Designing a minibinder against ribosomal protein L23

The target is the 50S ribosomal protein L23 from Apibacter, or possibly one domain of it: MSVLVRPIISEKANDVAEKRNRFTFLVNPRASKAEIKRAVEQAYGVQVTAVRTLISAPVVKTKYTKTGLQVAKSNKLKKAMVDVKEGQAIDVFGTI

The starting minibinder has this sequence: ESLEEIYNRTRALAEERYRVMLAAEQVPEGSPAGNALDDRADELQIRIDDSEFDFLKLFVKLLQ

Predicted structure:
Amino acid sequence: MSVLVRPIISEKANDVAEKRNRFTFLVNPRASKAEIKRAVEQAYGVQVTAVRTLISAPVVKTKYTKTGLQVAKSNKLKKAMVDVKEGQAIDVFGTI
Amino acid sequence: ESLEEIYNRTRALAEERYRVMLAAEQVPEGSPAGNALDDRADELQIRIDDSEFDFLKLFVKLLQ
Repeated sequence: MSVLVRPIISEKANDVAEKRNRFTFLVNPRASKAEIKRAVEQAYGVQVTAVRTLISAPVVKTKYTKTGLQVAKSNKLKKAMVDVKEGQAIDVFGTI
Repeated sequence: ESLEEIYNRTRALAEERYRVMLAAEQVPEGSPAGNALDDRADELQIRIDDSEFDFLKLFVKLLQ
């Protein structure tokens, strides 16, 4: 039931962190923007100025079995892009 | 539930999400009203994705 699942580390995420002070997280898909703001502020001791969210498209997989074609989808995920007050930062590489 | 019923349910959810997104454009980004609309749009997207998967599951089942 945790709001924050993990930070997202990628070339794009690192670029926006440096240029926009914007940090990207994988979060509980049911979490509101207010819950995400609070969780980030509490976990990292920073002031969050904005939160933007995106529901990730599920990956659908198929498998042919003796009983026929079976389909499954990945777990739902939400990405959160969190802007932090100028002069503050989150070190995603240093987090546990 | 039939493929047609799932299709109609999915379409209705998508239409509602579109209306929610249009309403969100009419308020300041980051406002409490805007955040609530954005949260609702996320909830609707989850239901849309679930409904689309329900369609696929039934379609595959009917092919067998």

All structures and effects on binding described here are computed, and none has been tested by experiment.

What happens with isoleucine in place of the binder's Glu29 and leucine in place of its Gln45? The pair is computed to be strongly unfavorable. Glu29, in a loop, forms a salt bridge with the target's Arg52, whereas isoleucine finds no lasting partner. Gln45, on the binder's second helix, rests against the target's Ile55, which leucine only grazes. Either loss could matter, and the starting design remains the template.

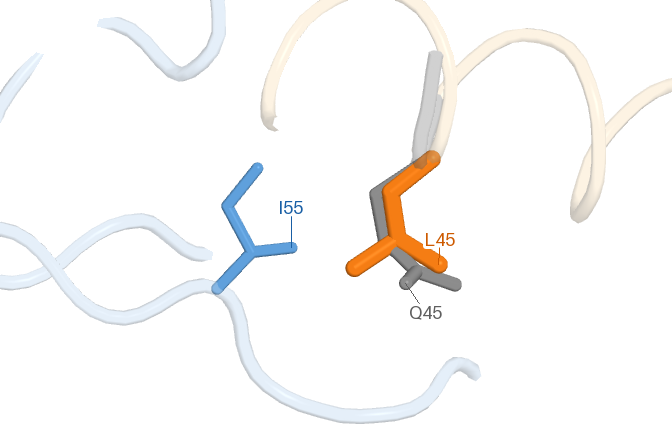
Leucine in place of Gln45 beside the target's Ile55, with the old side chain gray, the new one orange and the target blue. Only one of the repeated predictions is pictured each time, with dashes for its possible hydrogen bonds; only those that persist from model to model count as bonds in the text.

How does the binder fare with phenylalanine in place of Asp38 and glutamate in place of Asp49? This candidate is computed to be highly unfavorable. In the template, these second-helix residues meet the target through a salt bridge from Asp38 to Lys33 and packing of Asp49 against Pro58. The candidate has no reliable modeled placement on the target. Phenylalanine cannot pair with a charge as aspartate does, but its effect cannot be separated from the longer acid's.

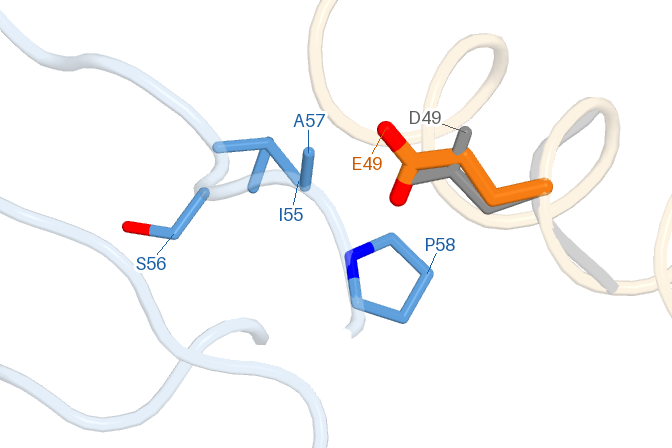
Glutamate in place of Asp49, overlaid on the template's pose, near the target's Ile55, Ser56, Ala57 and Pro58.

What about tryptophan in place of the binder's Asp39? The computed effect is strongly unfavorable. Asp39, also on the second helix, sits against the target's Ser32 and hydrogen bonds to the backbone of its Lys33. With tryptophan, the complex cannot be modeled with confidence. A large ring may be a poor substitute for a short polar group so near the target's backbone.

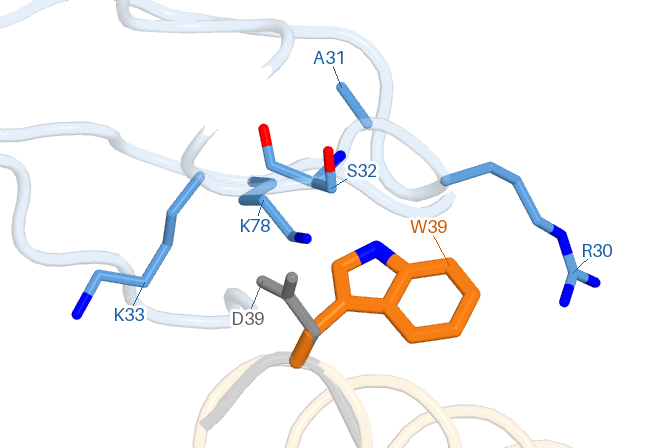
Tryptophan in place of Asp39, superimposed on the template's pose, with the target's Arg30, Ala31, Ser32, Lys33 and Lys78.

What comes of tyrosine in place of both Asn35 and Gln45 on that helix? Together they are computed to be unfavorable. Tyr35 still lies against the target's Lys33, but trades asparagine's hydrogen bond to that residue for one to the backbone of the target's Val51. Tyr45 keeps the contact with the target's Ile55, and the binder's Asp49 gains a salt bridge to the target's Lys73. The contacts offer no clear explanation for the decline.

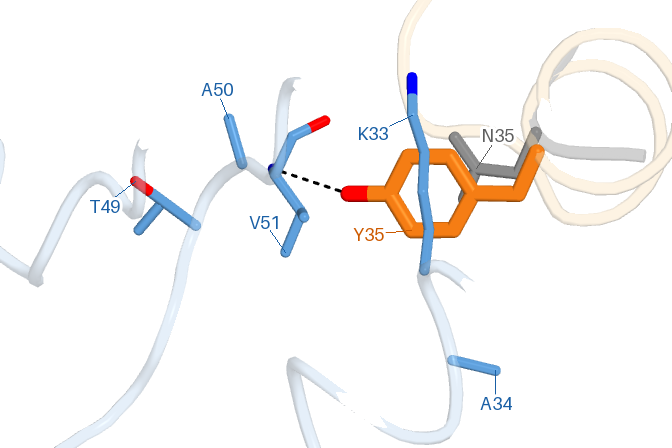
Tyrosine in place of Asn35, with the target's Lys33, Ala34, Thr49, Ala50 and Val51.

Suppose the binder has asparagine in place of Asp42 and arginine in place of Gln64: what follows? The combination is computed to be very unfavorable. Asp42, midway along the second helix, hydrogen bonds to the target's Thr53, nestles against its Ile55 and forms a salt bridge with its Lys78. Gln64, at the binder's tip, touches the target's Gly68 and hydrogen bonds to the backbone of its Leu69. No dependable binding arrangement emerges for the candidate. Both mutations make the binder more positive, which may suit this lysine-rich surface poorly.

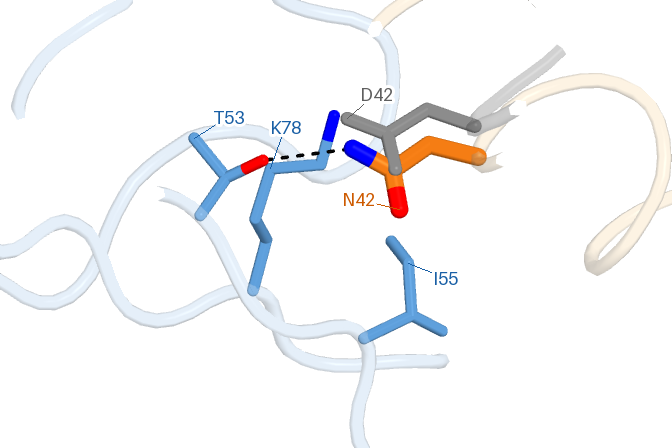
Asparagine in place of Asp42, with the target's Thr53, Ile55 and Lys78.

What does tryptophan do in place of the binder's Lys57? It is computed to be about neutral. Late in the second helix, either side chain leans on the target's Val71. The ring finds no further partner, and the template keeps lysine.

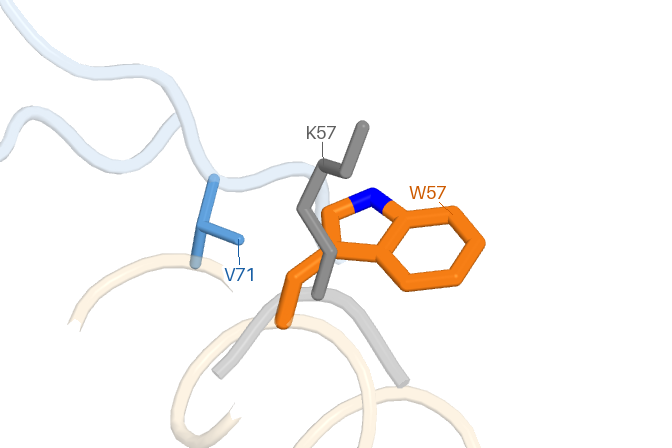
Tryptophan in place of Lys57 beside the target's Val71.

How about glutamine in place of Arg47 and arginine in place of Glu52, both on the binder's second helix? This pair is computed to be favorable. Neither position holds a steady contact with the target, before or after. Elsewhere, though, the binder's Glu43 gains a salt bridge with the target's Arg30, and the binder's Ile46 now touches that arginine too. The benefit may be indirect, perhaps because removing Arg47 frees Glu43 a helical turn away, but neither mutation is tested alone. Both enter the template.

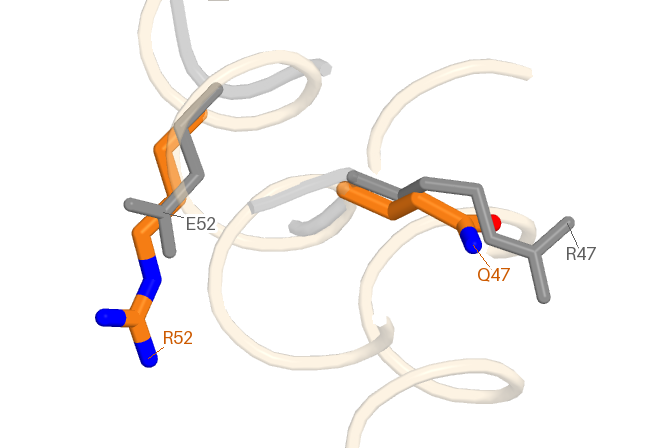
Glutamine in place of Arg47 and arginine in place of Glu52, with no target residue near enough to show.

What is the effect of glutamine in place of the binder's Gly30? It is computed to be favorable. Glycine, in the loop before the second helix, makes no lasting contact. Glutamine reaches a strand of the target, lying against Ala50 and hydrogen bonding to the backbone of Val51. Its length and amide group probably let it use an otherwise unused backbone site. The template now carries Gln30 as well.

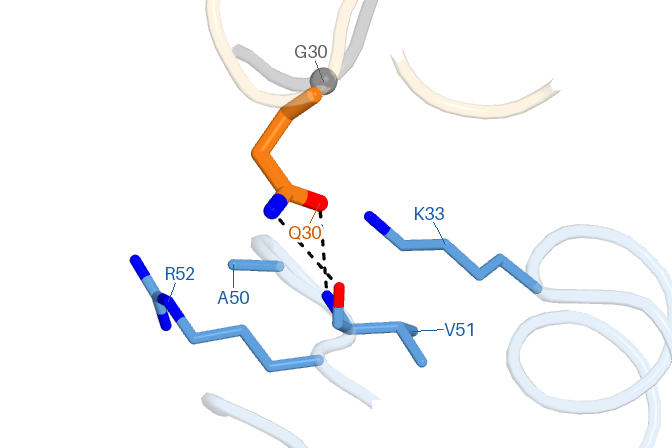
Glutamine in place of Gly30, with the target's Lys33, Ala50, Val51 and Arg52.

Where do isoleucine in place of the binder's Asp39 and phenylalanine in place of its Gln64 lead? The result is computed to be strongly unfavorable. The template's residues hydrogen bond to the target's backbone, Asp39 at Lys33 and Gln64 at Leu69, and neither hydrophobic side chain can form such a bond. That is a plausible cause, but the candidate's position on the target is too uncertain to show its contacts or single out one mutation.

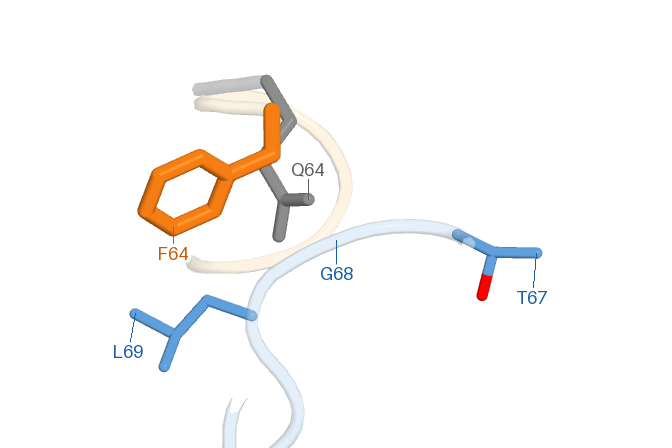
Phenylalanine in place of Gln64, overlaid on the template's pose, with the target's Thr67, Gly68 and Leu69.

What changes with aspartate in place of the binder's Asn35? The computed outcome is essentially unchanged. The side chain stays against the target's Lys33, and its hydrogen bond becomes a salt bridge. Since the binder's Asp38 already pairs with that lysine, another charge may add little. Asn35 stays.

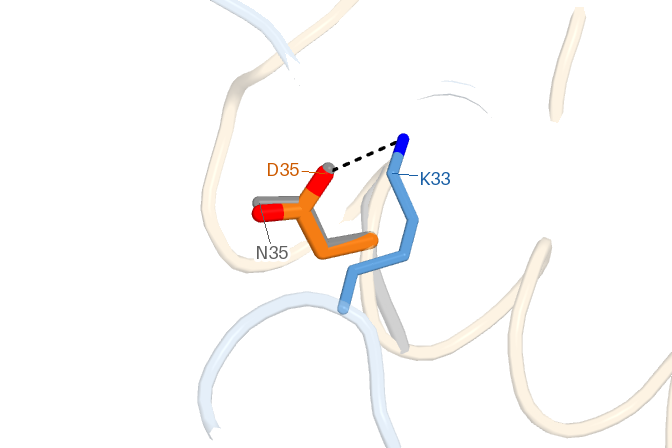
Aspartate in place of Asn35 beside the target's Lys33.

And asparagine in place of the binder's Asp42, on its own? This mutation is computed to be highly unfavorable. Asparagine keeps the hydrogen bond to the target's Thr53 and the contact with its Ile55, but loses both the salt bridge and the packing with its Lys78. The side chains are nearly the same shape, so the negative charge appears to be what counts. This loss could also account for the earlier result alongside Arg64.

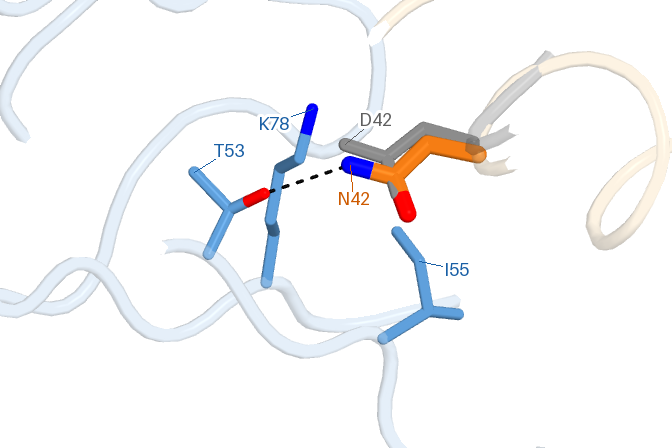
Asparagine in place of Asp42, shown with the target's Thr53, Ile55 and Lys78.

What if the binder has alanine in place of Gln30? That is computed to be unfavorable. The contact with the target's Ala50 and the hydrogen bond to its Val51 backbone disappear. Alanine, like glycine, seems too short to reach, which suggests that glutamine helps through its own contacts and not merely by stiffening the loop.

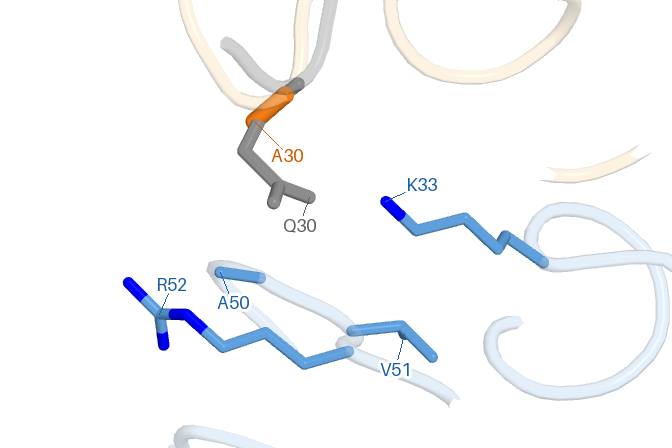
Alanine in place of Gln30, with the target's Lys33, Ala50, Val51 and Arg52.

How do glutamine in place of Ile46 and tyrosine in place of Phe53 behave on the second helix? Jointly, they are computed to be unfavorable. Ile46 fits among the target's Pro29, Arg30, Ile55 and Lys76; glutamine retains only the packing with Ile55, while hydrogen bonding to the Pro29 backbone. Tyrosine preserves phenylalanine's contacts with the target's Val71, Ala72 and Lys73 and adds a hydrogen bond to the Val71 backbone. Farther along, the binder's Lys57 loses the target's Val71, and its Gln64 loses the target's Gly68. The new hydrogen bonds apparently fail to repay the lost packing, though either mutation could be responsible.

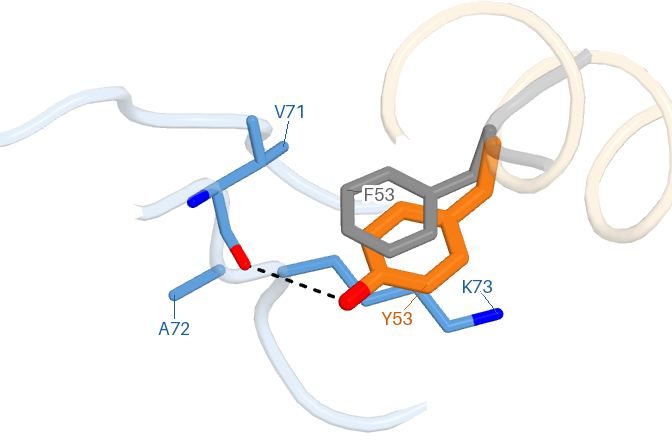
Tyrosine in place of Phe53, with the target's Val71, Ala72 and Lys73.

What happens with arginine in place of the binder's Phe53? Here the computed effect is unfavorable. The ring covers the target's strand from Val71 to Lys73, whereas arginine merely brushes Val71. The binder's Asp50 also loses its salt bridge to the target's Lys73. A flexible, positive side chain probably covers this patch poorly and may repel the lysine.

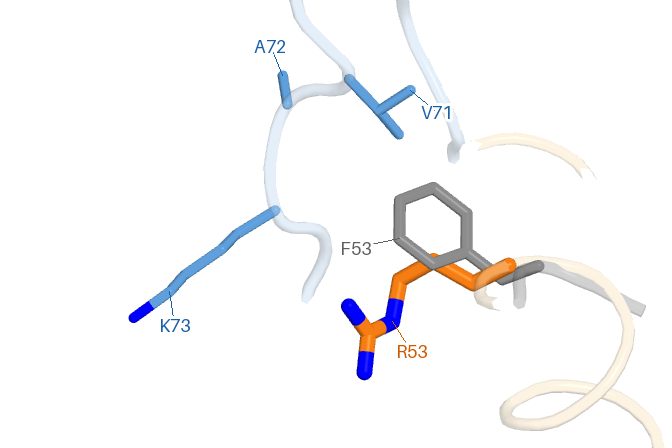
Arginine in place of Phe53, with the target's Val71, Ala72 and Lys73.

What does glutamate in place of the binder's Asp39 bring? It is computed to be strongly unfavorable. Yet it keeps the charge, the contact with the target's Ser32 and the hydrogen bond to its Lys33 backbone, so the contacts do not explain the result. Taken with the tryptophan and isoleucine candidates, it suggests a site that needs aspartate's particular size and geometry.

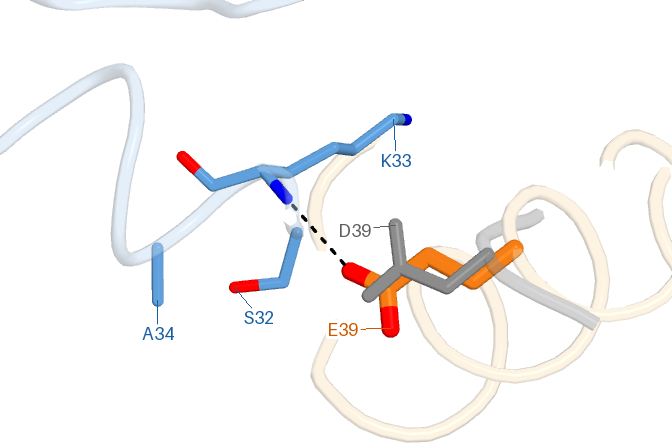
Glutamate in place of Asp39, with the target's Ser32, Lys33 and Ala34.

How does glutamine fare in place of the binder's Glu43? It is computed to make little difference. The salt bridge to the target's Arg30 gives way to a hydrogen bond with its Pro29 backbone, and the binder's Ile46 no longer touches that arginine. The exchange may be roughly even, which cautions against crediting this salt bridge alone for the earlier gain. Glu43 is retained.

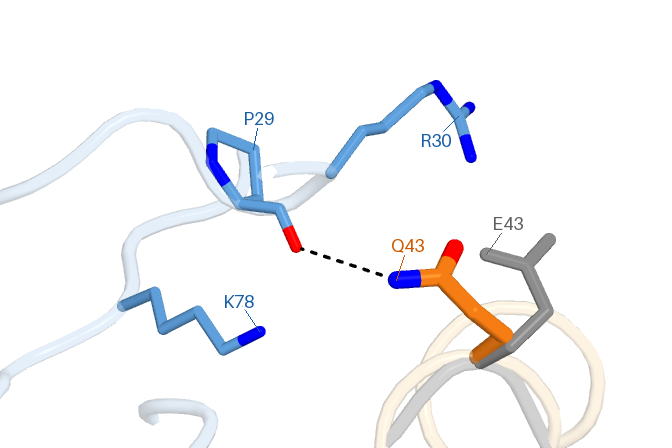
Glutamine in place of Glu43, with the target's Pro29, Arg30 and Lys78.

The best design carries glutamine in place of Gly30, glutamine in place of Arg47 and arginine in place of Glu52. Its interface is confidently modeled, and it is computed to be far more favorable than the start. Its sequence is: ESLEEIYNRTRALAEERYRVMLAAEQVPEQSPAGNALDDRADELQIQIDDSRFDFLKLFVKLLQ

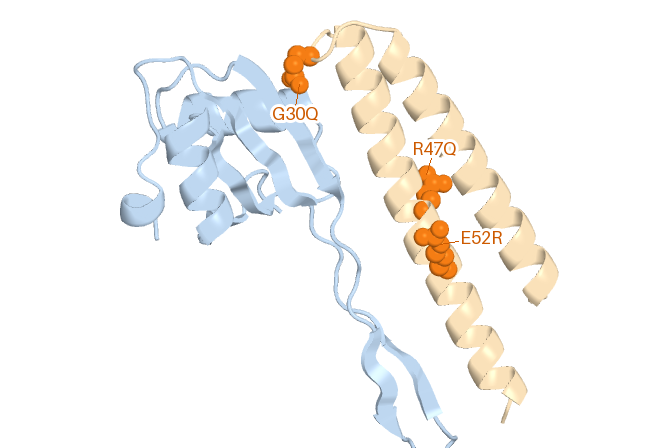
The final complex, with the target pale blue, the binder pale orange and the side chains that differ from the start as orange spheres.

What, then, does this target want? The predictions favor a helix that presents short acids to a basic surface. The clearest cases are the binder's Asp42, whose charge meets the target's Lys78, and its Asp39, beside the target's Ser32 and Lys33. The binder's Glu29, Asp38 and Asp50 also form salt bridges, though none is mutated alone. Hydrophobic packing comes from its Ile46 around the target's Ile55, its Phe53 along the target's Val71 to Lys73, and its untested Val60 against the target's Leu69. Glutamines at binder positions 30 and 64 reach the target's backbone, with the firmer evidence at 30. Gln47 and Arg52 are favored as a pair, away from the contact surface, while positions 35, 43 and 57 each tolerate an alternative.

The predictions argue against neutralizing the binder's Asp42, enlarging Asp39 even to glutamate, shortening Gln30 to alanine or putting arginine in place of Phe53. They also caution that a new hydrogen bond or salt bridge need not improve a design.